User: How can an antibody grip a mostly helical site where exposed hydrophobic side chains lie among charged ones? The target is a gene transfer agent family protein from Sphingomonadales.

Target: MSGANGARGEAALELGGERLVLRPSFAALVAAEEELGPLFSLVERAADGKLSLAEMAGLFWHCLAEPPAGLTREALGEAIVAAGLATLTPVLRGILGQILGGR

Starting Fv: VH: EVQLVQSGAEVKKPGESLKISCKGSGYTFTDYDIGWVRQMPGKGLEWMGDIDPYTSTTTYSEKFKVQVTISADKSISTAYLQWSSLKASDTAMYYCARDLFPSGESVVIIYAYWGQGTLVTVSS VL: DIVMTQTPLSLSVTPGQPASISCRSSQSDLAEVLKSFLHWYLQKPGQSPQLLIYKASNRASGVPDRFSGSGSGTDFTLKISRVEAEDVGVYYCSQTILTPFTFGQGTKVEIK

Here is the predicted structure of the unmutated complex.
């Protein structure tokens, strides 16, 4: 399975030794907008450093391409907290780039 | 004081390898992205790619992706740009640049601090 | 790739007079958010680029207040209210909204 490219700052999370691919499909974006509001507004908040951890977790959750069986929203949230913002900023940047570039 | 000090000018022949360096000081090296920008003689600026030294995550312009490797050694606060096989068309000035904001503060990359440049001349 | 188009490409200015440089993005569908990712640089002769303005309108540290940036949508402007001899060089706009990040072609500012 391939889904992201490390040379492009690929949109993947490393959680518990497992690589989770993030892919903002149409269905993912619709679900993200339903929870988080308009995506351009989310981009502006991210650009201003005002995206909350809850918003980031929600975006990552909806964009999981093939989540492992049994992964819960809560487990993802705890993993994000454990990883920290410095580790996740490249991942967030990658997802926002895909959203803005129309992939 | 934030400083990016680049390795000195290089004169090379086509087919040779090269690794140029950019050493950061006056700040926590792993907190900020480092980008590489090419300027061909008499031309404008071209973004080549960047690296997050904390995660070693790199992003490349597709134009340069197969031509160069961007890396970093956080133990000595140094970012690198390297070629396995130089071409005459690689003759240019190469700048490293550091982001204004720490990783995690903003998703916007803004190159606020620049190295002095490394002139690479590749000729037969 | 997003093309950033600068006008004019060259500008000859009497000292003390204003100067204005335009930058337009090829990416109209991102117009709502582009200003957050639009920056201006000056490259003085023989020097590295230096950041002047970030996020369309914020002056970088140490940049004199005669420099200002404005714009929205796809159209952005750098203004110098009174050009001084030290302001000569090539001015670039830059976008960091999508990779590859791109620069305008540059505007060479000279004193006449």
């Amino acid at each position: 399975m391939s889904g992201a490219n490390g040379a492009r700052g690929e949109a993947a999370l490393e959680l518990g030794g497992e690589r989770l691919v993030l892919r903002p499909s149409f269905a993912a974006l619709v679900a993200a907008e339903e929870e988080l509001g308009p995506l351009f507004s989310l981009v502006e908040r991210a650009a201003d450093g005002k995206l909350s951890l809850a918003e980031m977790a929600g975006l990552f959750w909806h964009c999981l391409a093939e989540p492992p069986a049994g992964l819960t929203r809560e487990a993802l949230g705890e993993a994000i907290v454990a990883a920290g913002l410095a580790t996740l900023t490249p991942v967030l940047r990658g997802i926002l780039g895909q959203i803005l570039g129309g992939r | 004081e934030v400083q990016l000090v680049q390795s000195g000018a290089e004169v090379k022949k086509p087919g040779e390898s090269l690794k140029i360096s950019c050493k950061g000081s006056g700040y926590t090296f792993t907190d900020y992205d480092i980008g590489w920008v090419r300027q061909m003689p008499g031309k404008g600026l071209e973004w080549m790619g960047d690296i997050d030294p904390y995660t070693s995550t790199t992003t490349y312009s597709e134009k340069f992706k197969v031509q160069v490797t961007i890396s970093a050694d956080k133990s000595i606060s140094t970012a690198y740009l390297q070629w396995s096989s130089l071409k005459a068309s690689d003759t240019a000035m190469y700048y490293c640049a550091r982001d204004l904001f720490p990783s995690g503060e903003s998703v916007v990359i803004i190159y606020a601090y620049w190295g002095q440049g490394t002139l690479v001349t590749v000729s037969s | 790739d997003i093309v950033m188009t600068q006008t004019p490409l060259s500008l000859s200015v009497t000292p003390g007079q204003p100067a204005s440089i335009s930058c337009r993005s090829s990416q109209s569908d991102l117009a709502e958010v582009l200003k957050s990712f639009l920056h201006w640089y000056l490259q003085k002769p023989g020097q590295s680029p230096q950041l002047l303005i970030y996020k369309a309108s914020n002056r970088a540290s140490g940049v004199p207040d005669r420099f200002s940036g404005s714009g929205s949508g796809t159209d952005f402007t750098l203004k110098i209210s009174r050009v001084e001899a030290e302001d000569v060089g090539v001015y670039y706009c830059s976008q960091t909204i999508l990779t590859p990040f791109t620069f305008g072609q540059g505007t060479k500012v000279e004193i006449k």

Model: The structures are computed and the outcomes are computational predictions from scoring those interfaces, not measurements. An antibody here has to cover the nonpolar surface while giving charges and backbone groups partners. Initially, VL covers target F40 and L100, VH reaches target A46 and P90, and salt bridges engage target D48 and R93. Numbering is sequential along each chain; antibody residues carry VH or VL, and unprefixed residues are the target's.

User: What does VH E105L do?

Model: It scores about level with the start and is not kept. In CDR-H3, the glutamate only grazes G49, while the leucine hydrogen-bonds to it, backbone to backbone. VH S103 also meets A86, but these contacts bring no net gain.

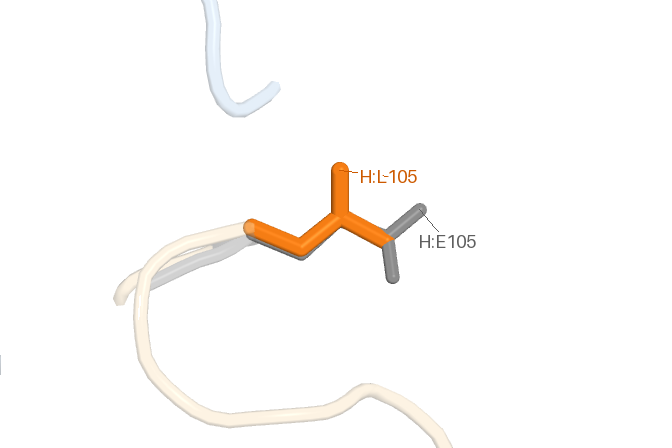
VH E105L, with old side chain gray and new orange; target residues, blue in close-ups, are too distant to appear. These views use one predicted model apiece and draw its polar contacts as dashes; the discussion ignores those that don't recur across predictions.

User: And VH T55L + VH S106W + VH V107M + VL D29Y?

Model: This mutant scores far below the start and has no reliable binding geometry. Originally, VH T55 touches T87, VH S106 hydrogen-bonds to the A47 backbone, VH V107 sits against A46, L92 and L96, and VL D29 skims F40. Larger side chains may crowd the interface, though none can be singled out.

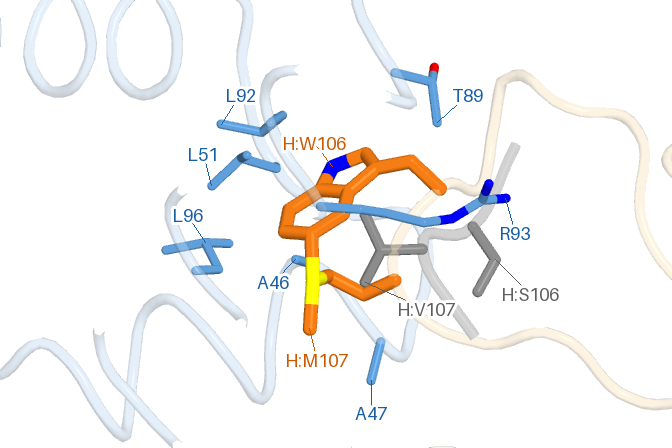
VH V107M + VH S106W near target A46, A47, L92 and L96.

User: What about VL T99P?

Model: It is expected to help, and becomes the working design. Neither residue at this CDR-L3 position keeps contact with the target, and VL V33 loses V43, so contacts don't explain the gain. Proline may steady the loop.

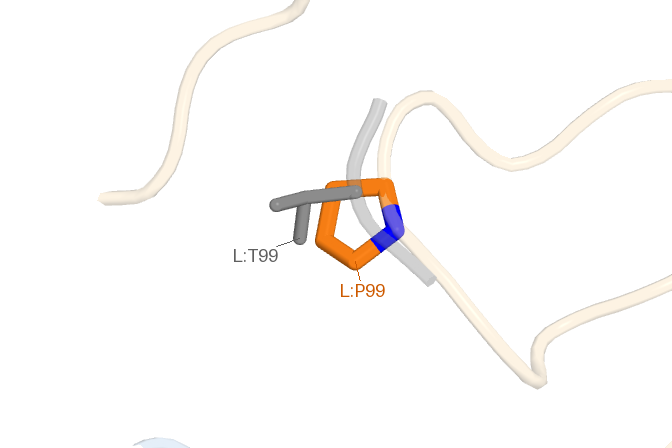
VL T99P, with no target residue near enough to draw.

User: How does VH I109D + VL L30V + VL E32G fare?

Model: It is predicted to bind more weakly. The aspartate trades packing against R93 for a salt bridge, while VH D99 loses its own bridge there. The shortened CDR-L1 residues largely release L100 and F40, and VH S106 loses its hydrogen bond. These losses plausibly outweigh the new pairing.

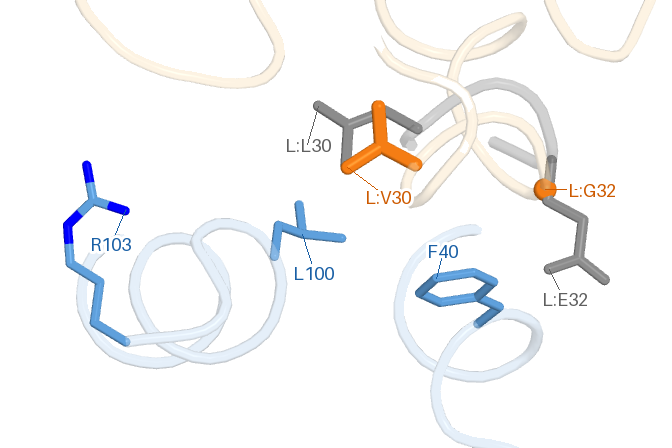
VL L30V + VL E32G beside target F40, L100 and R103.

User: What happens with VH V107D alone?

Model: It scores far below the working design. This CDR-H3 valine nestles among A46, L92, R93 and L96, its backbone hydrogen-bonding to R93; with aspartate, the complex cannot be placed reliably. Burying a charge probably costs too much in this sequence context.

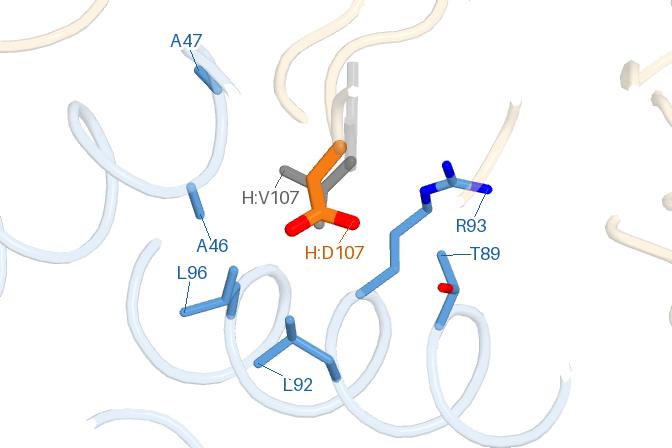
VH V107D among target A46, L92, R93 and L96.

User: And VH G104W + VH V107D + VL S36Y + VL L98W?

Model: Much weaker binding is predicted, with no dependable arrangement. Beforehand, the VH G104 backbone bonds to T89, VL S36 brushes E44 and A47, and VL L98 covers G97, L100 and G101. The aromatics fail to rescue the aspartate, and their own effects remain unresolved.

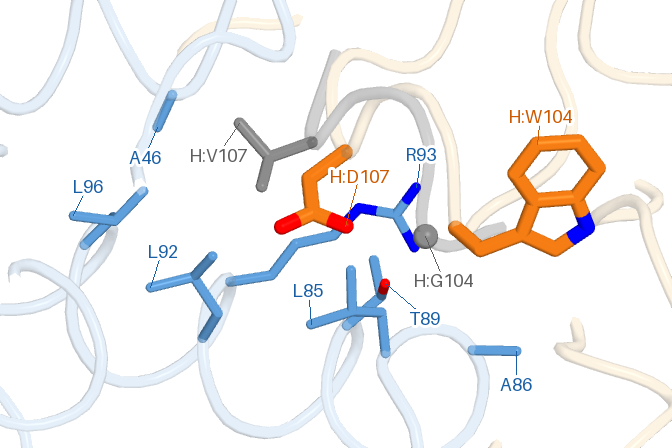
VH V107D + VH G104W overlaid on the earlier pose, near target A46, L85, T89 and L92.

User: What of VH D99I + VL L30V + VL V33L?

Model: It is expected to hurt. In CDR-L1, the new valine adds F40 and the leucine adds V43, but the CDR-H3 isoleucine gives up a salt bridge to R93. VH V107 also loses packing against R93, and VL L98 against G97. The extra nonpolar contact apparently cannot compensate.

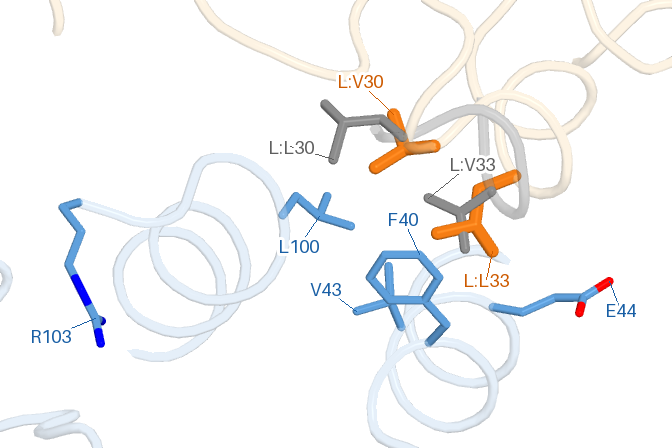
VL V33L + VL L30V beside target F40, V43, E44 and L100.

User: How about VH D52Y + VH V107D + VH V108A + VL E32P?

Model: This mutant scores above the working design and replaces it. In CDR-H2, VH D52 hardly reaches the target, whereas tyrosine lies against A86, T89 and P90 and hydrogen-bonds to the A86 backbone. VH D107 retains A46, L92 and L96, with a backbone bond now to A46. VH A108 keeps A47 and VL P32 keeps F40, though the VH D99 salt bridge goes.

Thus a mutation that hurts alone is tolerated in this company. The tyrosine may compensate, but no mutant isolates it.

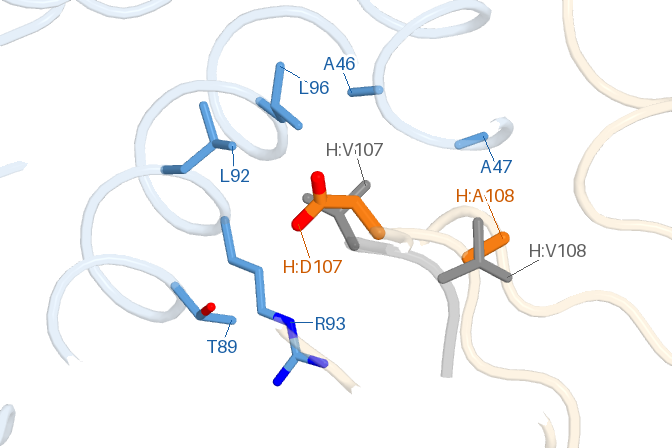
VH V107D + VH V108A near target A46, A47, L92 and L96.

User: What follows from VH T57V + VH G104I + VL L30M + VL I97W?

Model: It is expected to hurt badly. VH V57 keeps P90, VH I104 gains packing against L85 and A86, VL M30 extends to R103, and VL W97 keeps L100. VH Y52 loses its packing against A86, but the contacts hardly explain so large a drop.

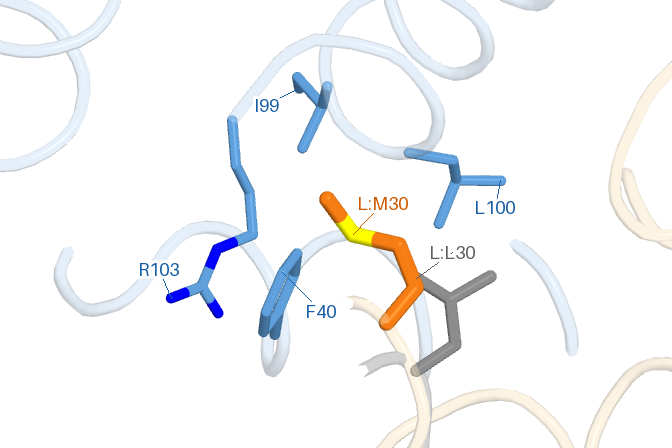
VL L30M beside target F40, I99, L100 and R103.

User: And VH Y52F + VH E105D + VH S106R?

Model: It scores far below the working design, and its placement is uncertain. VH E105 has little contact to lose, but VH Y52 and VH S106 hydrogen-bond to the backbone at A86 and A47. Removing their hydroxyls, or accommodating arginine, could be responsible.

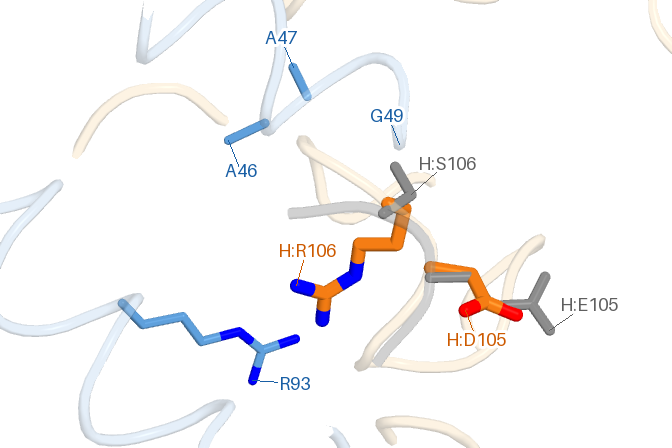
VH S106R + VH E105D overlaid on the earlier pose, near target A46, A47, G49 and R93.

User: What does VH Y54Q + VH T55Q + VH S103T + VH I109F give?

Model: Far weaker predicted binding, without a trustworthy complex. In the working design, VH Y54 and VH T55 cover A86, T87 and P90, while VH S103 skirts T89 and VH I109 leans on R93. Flexible, polar glutamines may cover that patch poorly, or phenylalanine may crowd R93.

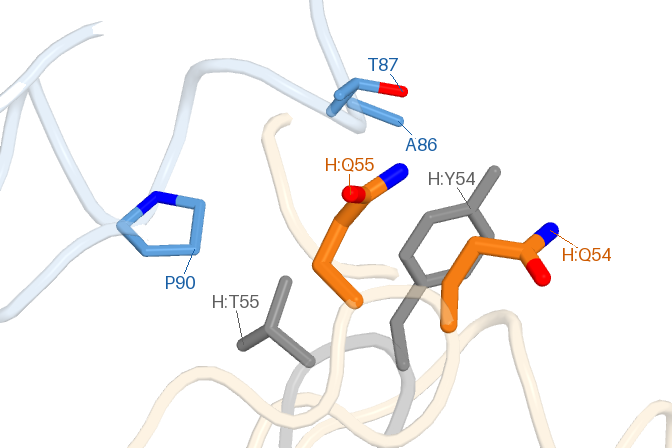
VH T55Q + VH Y54Q beside target A86, T87 and P90.

User: Where does VH Y52W + VH G104V + VH S106G + VL L98F land?

Model: It scores far below the working design, and how it would sit on the target is unclear. It removes the same two hydroxyls that bond to the A86 and A47 backbones. It also adds bulk at VH G104, which grazes L85 and T89, and at VL L98, which rests on L100 and G101. Lost hydrogen bonds or crowding could each contribute.

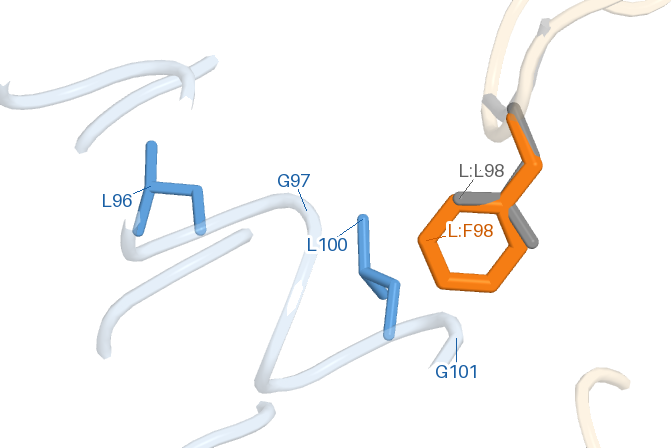
VL L98F overlaid on the earlier pose, near target L96, G97, L100 and G101.

User: What about VL K55T?

Model: This mutation is expected to hurt greatly, leaving no convincing bound structure. The CDR-L2 lysine pairs with D48 and hydrogen-bonds to the A47 backbone. Short, neutral threonine presumably replaces neither interaction.

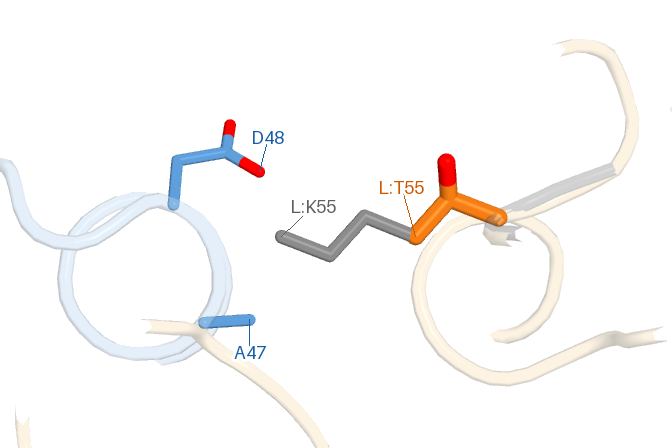
VL K55T beside target A47 and D48.

User: And VH Y54F?

Model: Predicted binding is about unchanged, so the working design stays. Either CDR-H2 ring rests on A86 and T87, suggesting that the hydroxyl contributes little.

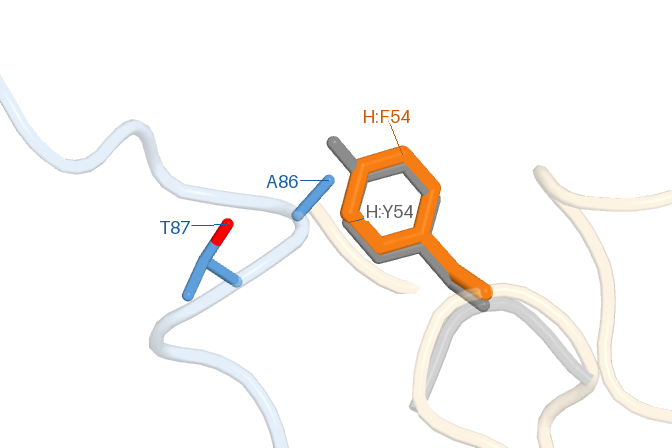
VH Y54F beside target A86 and T87.

User: How does VL L30F compare?

Model: It scores below the working design. This CDR-L1 leucine spans F40 and L100, whereas phenylalanine retains only L100. Although VH T55 picks up T87, the rigid ring seems a poorer fit.

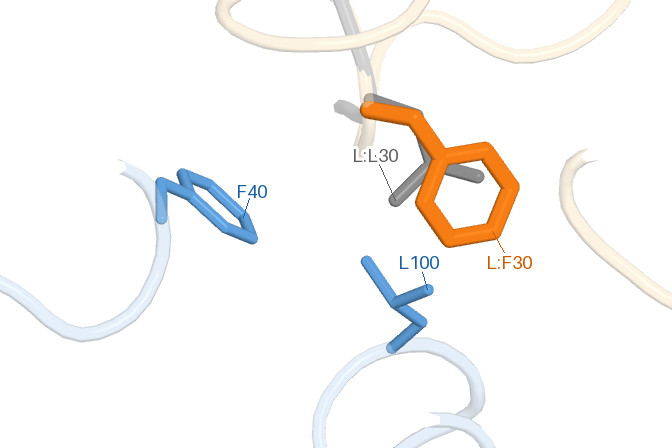
VL L30F beside target F40 and L100.

User: What happens with VH T57M + VH D107W + VL F37V?

Model: It is predicted to bind much more weakly, and its contacts cannot be assigned reliably. Before the change, VH T57 meets P90, VH D107 fits among A46, L92 and L96, and VL F37 covers V43 and A47. Tryptophan may overfill its space while valine leaves a gap.

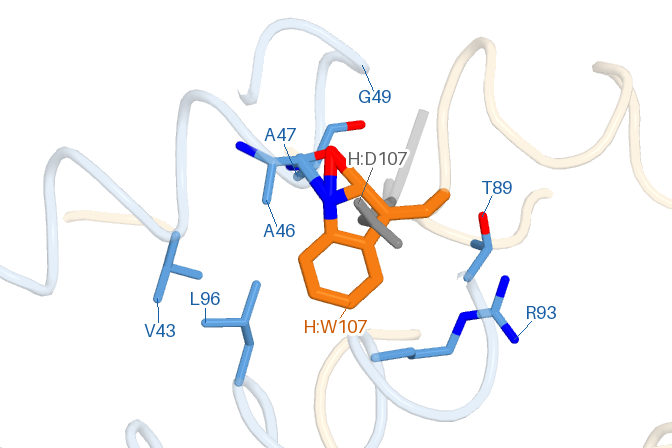
VH D107W near target V43, A46, R93 and L96.

User: And VH Y54F + VH G104M + VH D107L?

Model: It is predicted to bind more tightly and is carried forward. VH F54 keeps A86 and T87. VH M104 settles against L85 and A86, where glycine offers little. VH L107 keeps A46, L92 and the backbone bond, but loses L96. Elsewhere, VH T55 gains T87 and VH E105 forms a backbone bond with G49.

Since VH Y54F alone is neutral, the CDR-H3 pair probably supplies the gain, through added packing and less buried charge. Their shares are unknown, and VH I104 makes similar contacts in a mutant that scores poorly.

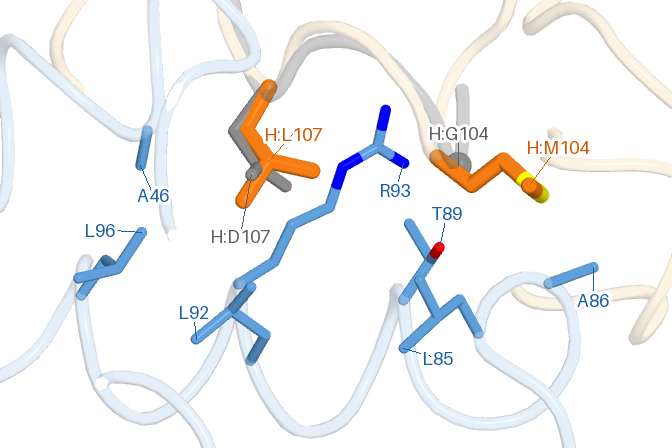
VH D107L + VH G104M near target A46, L85, A86 and L92.

User: Which design scores highest overall?

Model: That one, far above the start. It carries VH D52Y + VH Y54F + VH G104M + VH V107L + VH V108A + VL E32P + VL T99P.

Final Fv: VH: EVQLVQSGAEVKKPGESLKISCKGSGYTFTDYDIGWVRQMPGKGLEWMGDIYPFTSTTTYSEKFKVQVTISADKSISTAYLQWSSLKASDTAMYYCARDLFPSMESLAIIYAYWGQGTLVTVSS VL: DIVMTQTPLSLSVTPGQPASISCRSSQSDLAPVLKSFLHWYLQKPGQSPQLLIYKASNRASGVPDRFSGSGSGTDFTLKISRVEAEDVGVYYCSQTILPPFTFGQGTKVEIK

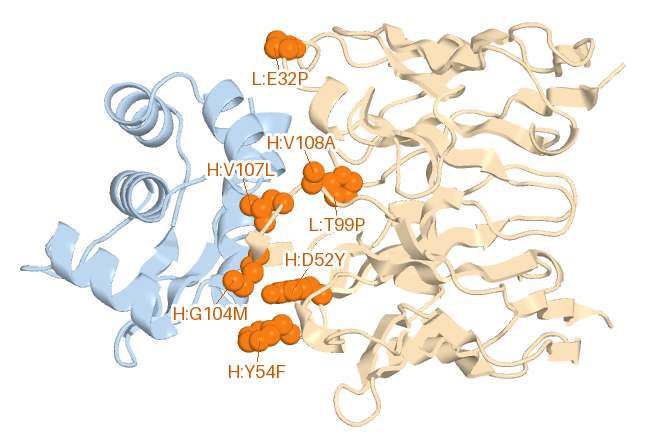
The whole final complex, target pale blue and antibody pale orange, with side chains changed from the start as orange spheres.

User: What does this target want from a binder?

Model: The predictions favor fitted nonpolar packing with selected polar anchors. Around L85 to P90, that means tyrosine at VH 52, an aromatic ring at VH 54 and perhaps methionine at VH 104. A medium aliphatic side chain at VH 107 suits A46 and L92, leucine at VL 30 spans F40 and L100, and proline at VL 99 seems to help indirectly. VL K55 facing D48 is the best-supported anchor; VH D33 against R93, VH S106 against the A47 backbone and VL F37 over V43 also persist.

They disfavor losing that lysine, phenylalanine at VL 30, and each tested combination that introduces tryptophan. Aspartate at VH 107 is risky, with an effect that depends on the accompanying mutations.